The target is a DUF4440 domain-containing protein from Flavobacteriaceae, possibly just one domain of it: MAVSISGYSQETASADVKSQIEKNSKQMQKHMEAGNLAEFGSYFAEDAMLKLSGFAPMSGREAITAAHKPMTEQGMKLVINTEEVMDFGDYAYEIGNYEMHNKEGMKVDHGHYSTLWKKADGEWKIYRDMVSSSAGMK

The starting binder is an antibody Fv: VH: EVQLVESGGGLVQPGGSLRLSCAASGFPLDFDYIHWVRQAPGKGLEWVAYIFGLLRLTSYADSVKGRFTISADTSKNTAYLQMNSLRAEDTAVYYCARGGDDPDAISGFGYWGQGTLVTVSS VL: DIQMTQSPSSLSASVGDRVTITCRASQSISNYLAWYQQKPGKAPKLLIYSASSLQSGVPSRFSGSGSGTDFTLTISSLQPEDFATYYCQQHLSSPYTFGQGTKVEIK

Modelled complex:
Amino acid sequence: MAVSISGYSQETASADVKSQIEKNSKQMQKHMEAGNLAEFGSYFAEDAMLKLSGFAPMSGREAITAAHKPMTEQGMKLVINTEEVMDFGDYAYEIGNYEMHNKEGMKVDHGHYSTLWKKADGEWKIYRDMVSSSAGMK
Amino acid sequence: EVQLVESGGGLVQPGGSLRLSCAASGFPLDFDYIHWVRQAPGKGLEWVAYIFGLLRLTSYADSVKGRFTISADTSKNTAYLQMNSLRAEDTAVYYCARGGDDPDAISGFGYWGQGTLVTVSS
Amino acid sequence: DIQMTQSPSSLSASVGDRVTITCRASQSISNYLAWYQQKPGKAPKLLIYSASSLQSGVPSRFSGSGSGTDFTLTISSLQPEDFATYYCQQHLSSPYTFGQGTKVEIK
């Protein structure tokens, strides 16, 4: 038994961490679809930053949450697919893809993201979120 | 300092078209709304439409759906209201408005332009 | 659509009077309610947002209360500059409907 192969455990997210992050993403999708803006926003850290293609970064949970109000109001659907999660202890790094659909089911945006999650008080919160739209946002 | 300036009002015949402009300064349109609100002579306020800069999300009052189109040019920080198939009942002062200063609150319209008059008459 | 109904449509009052205007929503709007003042020939001015929060620069004689479907604007001691028309508006969802207005006139 090669107990000296401890390095590969750092390069691979634990199944538990990836599962927790996927669960959070699924709940965020449900809250967006259901119009639960405050619950959607609660997945962001208080000092989170969200950077969208072609726009300046948004800082703080409150600003990020407010920017999603018109999407929830219009019944837009967010689809999040986690591709990779790397476990760094109190931080986790996620790469994935997303789609945004209007209430009629038309895809109005899509792309990829990288998200740094921060664990605080036993909960994973989005700390830094970089979103790369493939739709040419501006 | 936040400012909104409407332009483009005037006299137009029924069935005609007109385009209003709302030039915004002191804030970027990227993560904000521009609303249009109208007031017929001697009447109350009627919300007409909004555009939200991100994704160019729009919403319209039923009374103008299919006839009016709101758009924005974020490089000029300006919103537009294209009004087609105009009717006598569209005669009003048209205001553009923005929400309040609190980014985390759903607040009232804290900033208004001075309005531009549209008269639809034969 | 959420209908907003104001009462009364008009009222006459004297300087110093306490004035109360009510606004009813056709369904719950939580606290997403704003009040505006408008003088002839001028744009509306925001007085109250989120049902009870006083907009910066608005005199403290103005106050708002209520939640759900029933809301009240109160002017505790009417001043000469307060003769105007007042509107409520819901901000929960588009269309962001206004009440029909309440004209406050000098007695």

Binder residues are marked HC for the heavy chain or LC for the light chain, and numbering runs sequentially along each chain. The structures and outcomes described here are all computed, and none has been measured in a lab.

The site has two kinds of surface. A helical stretch of the target presents Ala67, Pro70 and Met71 alongside the polar Lys69, Glu73 and Gln74, with Glu62 nearby. Next to it, target Leu52, Phe55, Met58 and Met137 form a hydrophobic patch. In the starting model, CDR-H1 and CDR-H2 cover the nonpolar surface, while CDR-L3 and part of CDR-H2 meet the polar residues. Each step makes one edit to the parent, the best design so far.

## Step 1: LC H91D

LC H91D, in CDR-L3, comes out about level with the parent in the prediction. The histidine only grazes target Lys69, while the aspartate makes a backbone hydrogen bond to it. An acid near a lysine might suggest a salt bridge, but none appears, and the new bond brings no clear benefit. The edit is not kept.

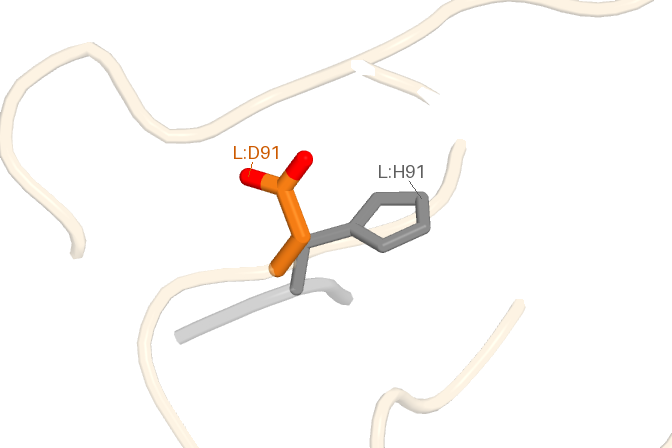
LC H91D, with the old side chain in gray and the new one in orange; target residues, blue in these close-ups, are too distant to be drawn here. Each close-up shows one of several predicted models, with close polar atoms joined by dashes; the discussion ignores those that don't recur across predictions.

## Step 2: HC F52W

In CDR-H2, HC F52W underperforms in silico by a wide margin. The parent's phenylalanine rests against target Ala67 and Pro70, small nonpolar residues that make a good seat for a flat ring. With tryptophan, the complex cannot be modelled with confidence. The larger ring may not fit the available space, and HC Phe52 stays.

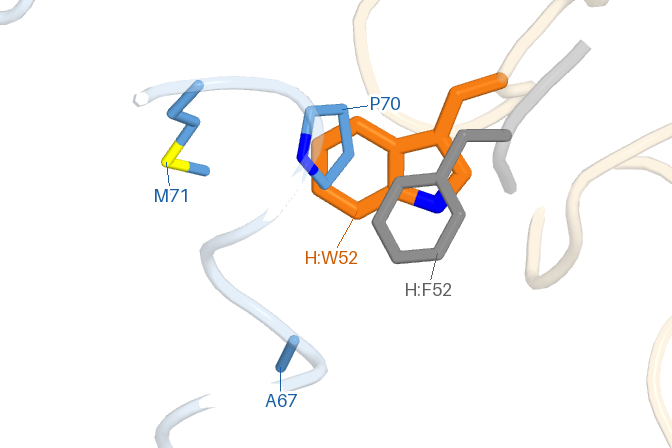
HC F52W with target Ala67, Pro70 and Met71.

## Step 3: HC D30M

HC D30M is computed to be strongly unfavorable. This CDR-H1 aspartate lies against target Phe55, so a hydrophobic methionine could seem a natural partner. Yet the variant has no reliable binding pose, leaving no new contacts to explain the result. The aspartate may contribute through its charge as well as its packing, and it is retained.

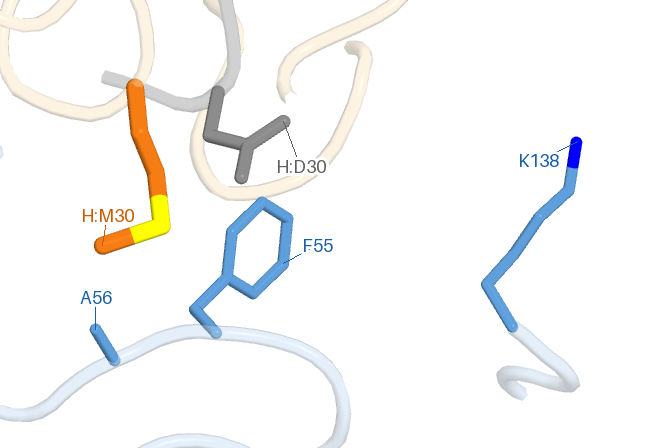
HC D30M beside target Phe55, Ala56 and Lys138.

## Step 4: LC Y96K

Predicted affinity is lower with LC Y96K. From CDR-L3, the tyrosine hydrogen bonds to both Lys69 and Glu73 of the target, whereas the lysine variant's placement is uncertain. A neutral hydroxyl can donate and accept hydrogen bonds, which suits a spot between opposite charges. Lysine could attract the glutamate but would probably repel target Lys69. The parent is unchanged.

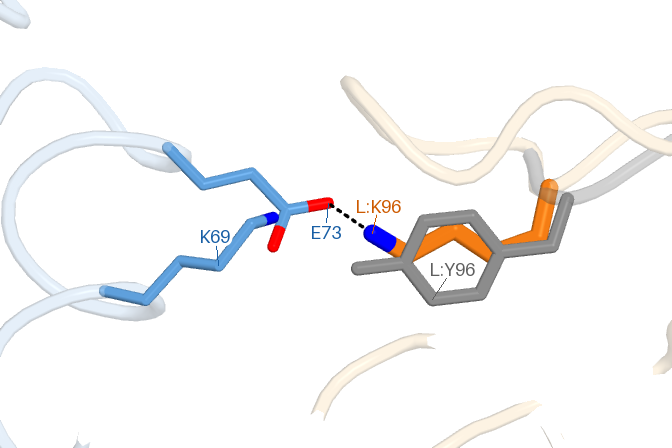
LC Y96K with target Lys69 and Glu73.

## Step 5: HC F52N

HC F52N comes out far behind in the prediction. It replaces the ring covering target Ala67 and Pro70 with a small polar amide, and no convincing pose emerges. Taken with the tryptophan result, this suggests that the position needs a nonpolar side chain of about phenylalanine's size and shape. The edit is dropped.

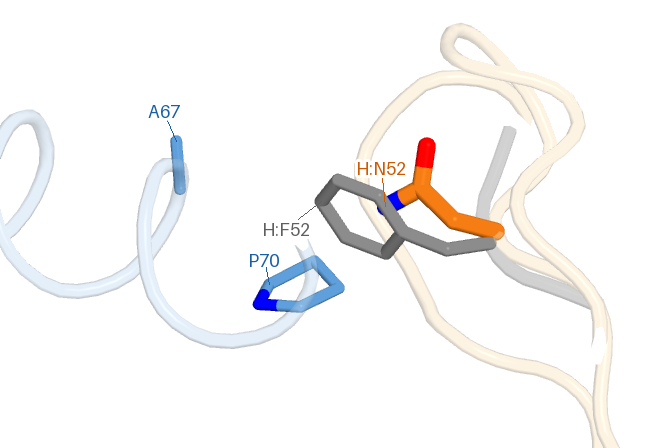
HC F52N, laid onto the earlier design's pose, with target Ala67 and Pro70.

## Step 6: HC D104P

HC D104P, in CDR-H3, greatly outperforms the parent in silico. The aspartate sits close to target Glu62, putting negative charges side by side. The proline makes no steady contact with the target, but contacts appear elsewhere: HC Pro103 and HC Ala105 settle against target Ala66, and LC Leu92 gains a backbone hydrogen bond to target Lys69.

A likely reading is that easing the repulsion lets the loop lie against the helix. Proline also restricts the backbone and may hold the loop in a useful shape, and this edit alone cannot separate the two effects. The variant becomes the parent.

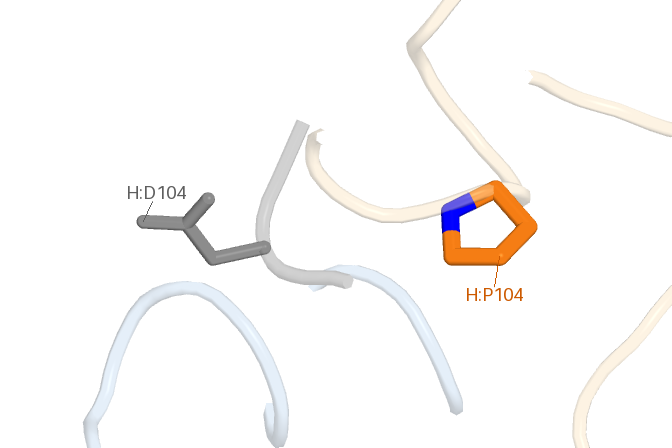
HC D104P, with the old binder laid onto the new pose and no target residue near enough to draw.

## Step 7: LC H91L

LC H91L is computed to be unfavorable. In the current parent, the histidine makes a backbone hydrogen bond to target Lys69, and leucine preserves it. The changes lie elsewhere. HC Leu55 gains packing against target Met137 and HC Asp102 is no longer close to target Glu62, but HC Pro103 loses its contact with target Ala66. That loss may outweigh the apparent gains, though the mixed contacts do not settle the cause. The histidine stays.

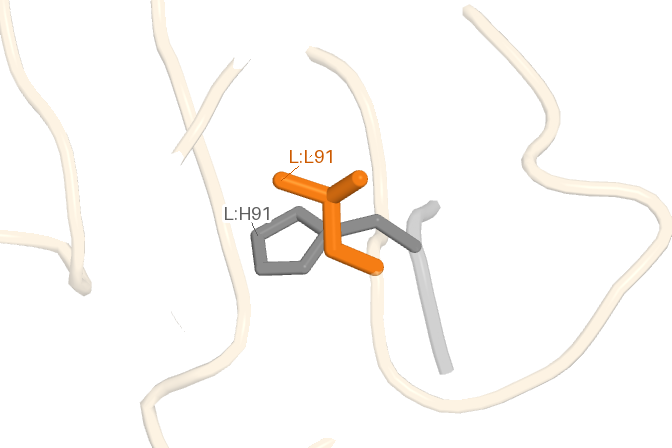
LC H91L, with no target residue close enough to be shown.

## Step 8: HC L54R

With HC L54R, predicted affinity is much lower. This CDR-H2 leucine nestles among target Leu52, Phe55 and Met71, and the arginine variant cannot be placed with any certainty. Burying a long, charged side chain among hydrophobic ones means stripping away its water with little in return, which probably accounts for the drop. The edit is discarded.

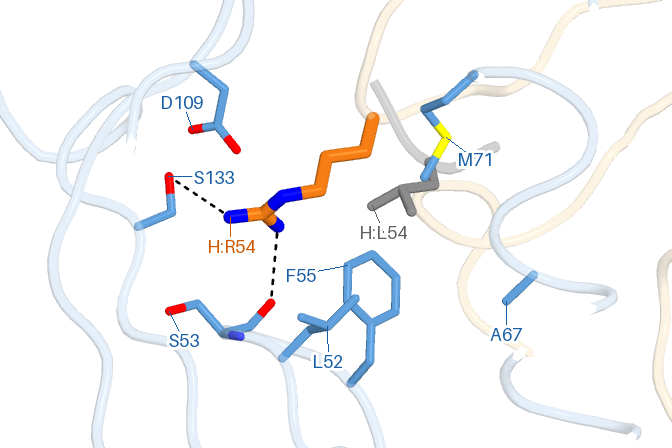
HC L54R among target residues including Leu52, Phe55, Met71 and Asp109.

## Step 9: HC P28D

HC P28D comes out ahead in the prediction. Neither proline nor aspartate at this CDR-H1 position touches the target consistently, so direct contacts do not explain the gain. Removing the proline might let the loop relax, or the added charge might act over a distance, but both ideas are conjecture. The edit is carried forward, making the parent HC P28D/D104P.

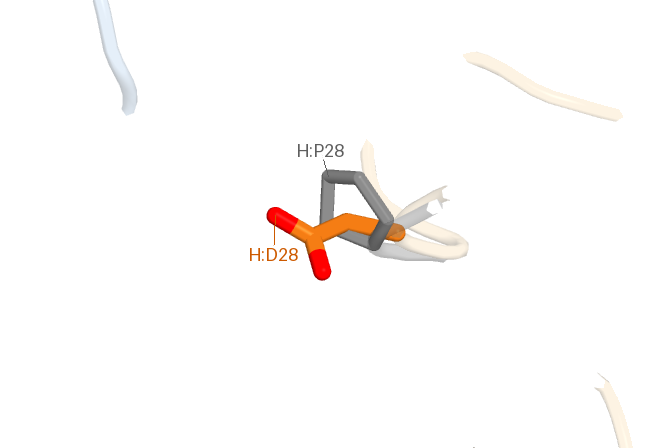
HC P28D, with no target residue within drawing distance.

## Step 10: HC D30S

HC D30S underperforms in silico. In this parent, the aspartate both leans on target Phe55 and forms a salt bridge with target Lys138. Serine keeps the packing but cannot supply the charge pair, the likely reason for the decline. Methionine also removes the charge in step 3, although that earlier parent shows no salt bridge. Both results are consistent with a preference for an acid here, and HC Asp30 remains.

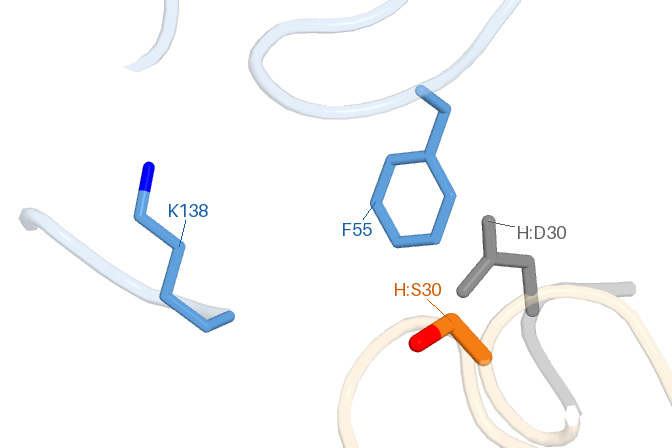
HC D30S with target Phe55 and Lys138.

## Step 11: HC L55F

The prediction puts HC L55F far behind the parent. The CDR-H2 leucine touches target Met137, and phenylalanine keeps that contact while also reaching target Met71, Met100 and Asp109. Meanwhile, HC Asp30 loses its salt bridge with target Lys138. The bulkier ring may shift the target's Met137 and neighboring Lys138, or crowd the charged Asp109. Touching more of the target does not guarantee a better design, and the leucine is kept.

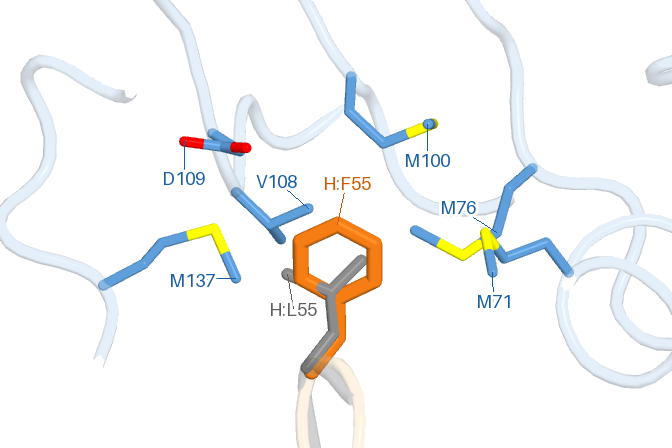
HC L55F with target residues including Met71, Met100, Asp109 and Met137.

## Step 12: HC L54R

HC L54R, now made on the parent carrying HC P28D, is again computed to be strongly unfavorable. Here the leucine is surrounded by target Leu52, Phe55, Met71 and Met137, and arginine once more leaves the binding mode unresolved. Seeing this on two parents supports the inference that the patch is a poor home for a charge. The parent stands.

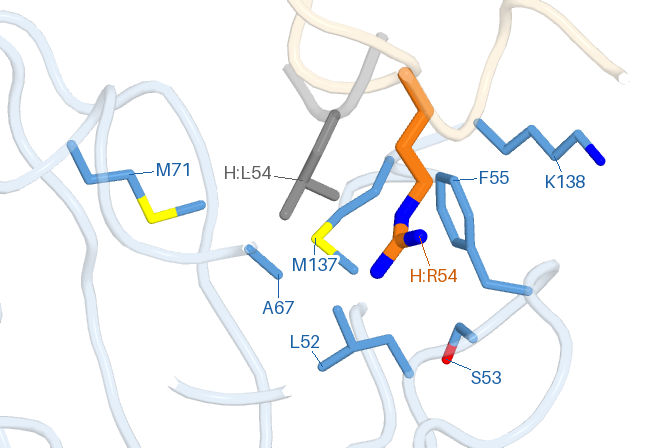
HC L54R, laid onto the earlier design's pose, near target residues including Leu52, Phe55, Met71 and Met137.

## Step 13: LC S94T

Predicted affinity is essentially unchanged by LC S94T. The CDR-L3 serine holds target Glu73 through both backbone and side-chain hydrogen bonds, and threonine keeps only the backbone one. Packing is also lost between HC Tyr50 and target Glu73, and between HC Ile106 and target Lys69. In exchange, HC Leu55 gains a backbone-to-backbone hydrogen bond with target Met137, and HC Asp102 no longer sits near target Glu62. These shifts may roughly cancel, and the edit is not adopted.

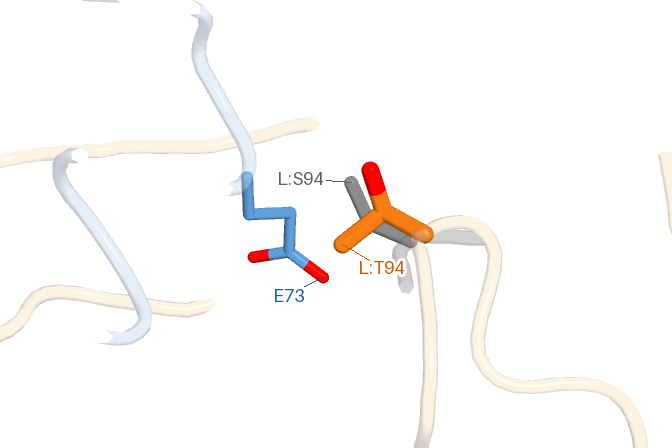
LC S94T next to target Glu73.

## Step 14: HC F52W

On the current parent, HC F52W underperforms heavily in silico, as it does on the starting design. Phenylalanine still covers target Ala67 and Pro70, and the tryptophan variant still yields no trustworthy arrangement. The edits in CDR-H1 and CDR-H3 have apparently made no room for a larger ring, so the phenylalanine stays.

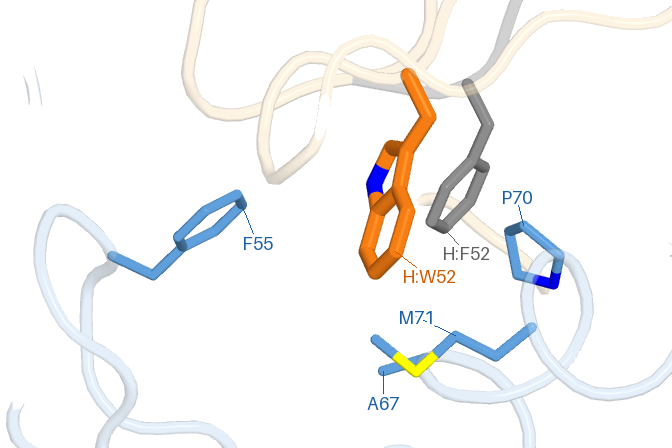
HC F52W with target Phe55, Ala67, Pro70 and Met71.

## Step 15: HC Y33E

HC Y33E is computed to be highly unfavorable. This CDR-H1 tyrosine lies against target Pro70, a familiar pairing in which an aromatic face meets the proline ring. With glutamate, the model finds no dependable pose. The edit removes the ring and puts a charge beside a nonpolar residue, and either could be responsible. It is not carried forward.

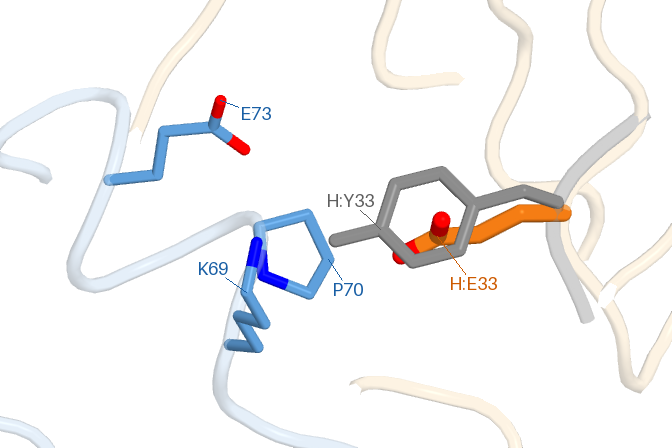
HC Y33E, laid onto the earlier design's pose, with target Lys69, Pro70 and Glu73.

## Step 16: HC Y33Q

Predicted affinity is also far lower with HC Y33Q. The tyrosine that meets target Pro70 is gone, and the binder's position is again in doubt. Glutamine is shaped much like glutamate but is neutral, so charge alone is unlikely to explain the two results. The shared loss of the aromatic side chain is the simpler inference, and HC Tyr33 is retained.

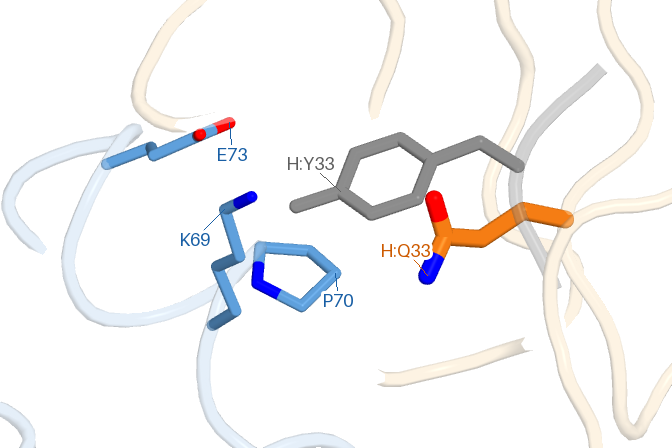
HC Y33Q with target Lys69, Pro70 and Glu73.

## What this target wants

The best design overall is HC P28D/D104P, with the light chain unchanged: VH: EVQLVESGGGLVQPGGSLRLSCAASGFDLDFDYIHWVRQAPGKGLEWVAYIFGLLRLTSYADSVKGRFTISADTSKNTAYLQMNSLRAEDTAVYYCARGGDDPPAISGFGYWGQGTLVTVSS VL: DIQMTQSPSSLSASVGDRVTITCRASQSISNYLAWYQQKPGKAPKLLIYSASSLQSGVPSRFSGSGSGTDFTLTISSLQPEDFATYYCQQHLSSPYTFGQGTKVEIK

It comes out far ahead of the starting design in the prediction, although its interface is modelled with only moderate confidence.

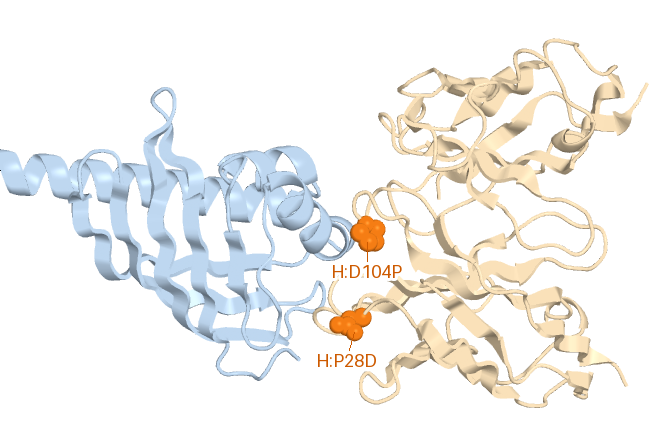
The whole final complex, with the target in pale blue, the binder in pale orange and the side chains of HC P28D/D104P as orange spheres.

The predictions favor a closely fitted nonpolar center. That means aromatic rings at HC Tyr33 and HC Phe52 against target Pro70, leucine at HC 54 in the patch around target Phe55 and Met71, and leucine at HC 55 beside target Met137. HC Phe31 and HC Leu57 extend this packing in the model, though no edit tests them.

Around that center, they favor matched polar partners: HC Asp30 for target Lys138, and LC Tyr96 for target Lys69 and Glu73. Backbone hydrogen bonds at LC His91, LC Leu92 and LC Ser94 also hold the helix, as do the untested HC Tyr50 and HC Thr58. Two positions without steady contacts matter as well. Proline is preferred to aspartate at HC 104, where the acid sits near target Glu62, and aspartate is preferred to proline at HC 28 for reasons that remain unclear.

The predictions argue against enlarging HC 52 or HC 55, trading the rings at HC 33, HC 52 or LC 96 for polar or charged side chains, placing arginine at HC 54 or leucine at LC 91, and removing the acid at HC 30.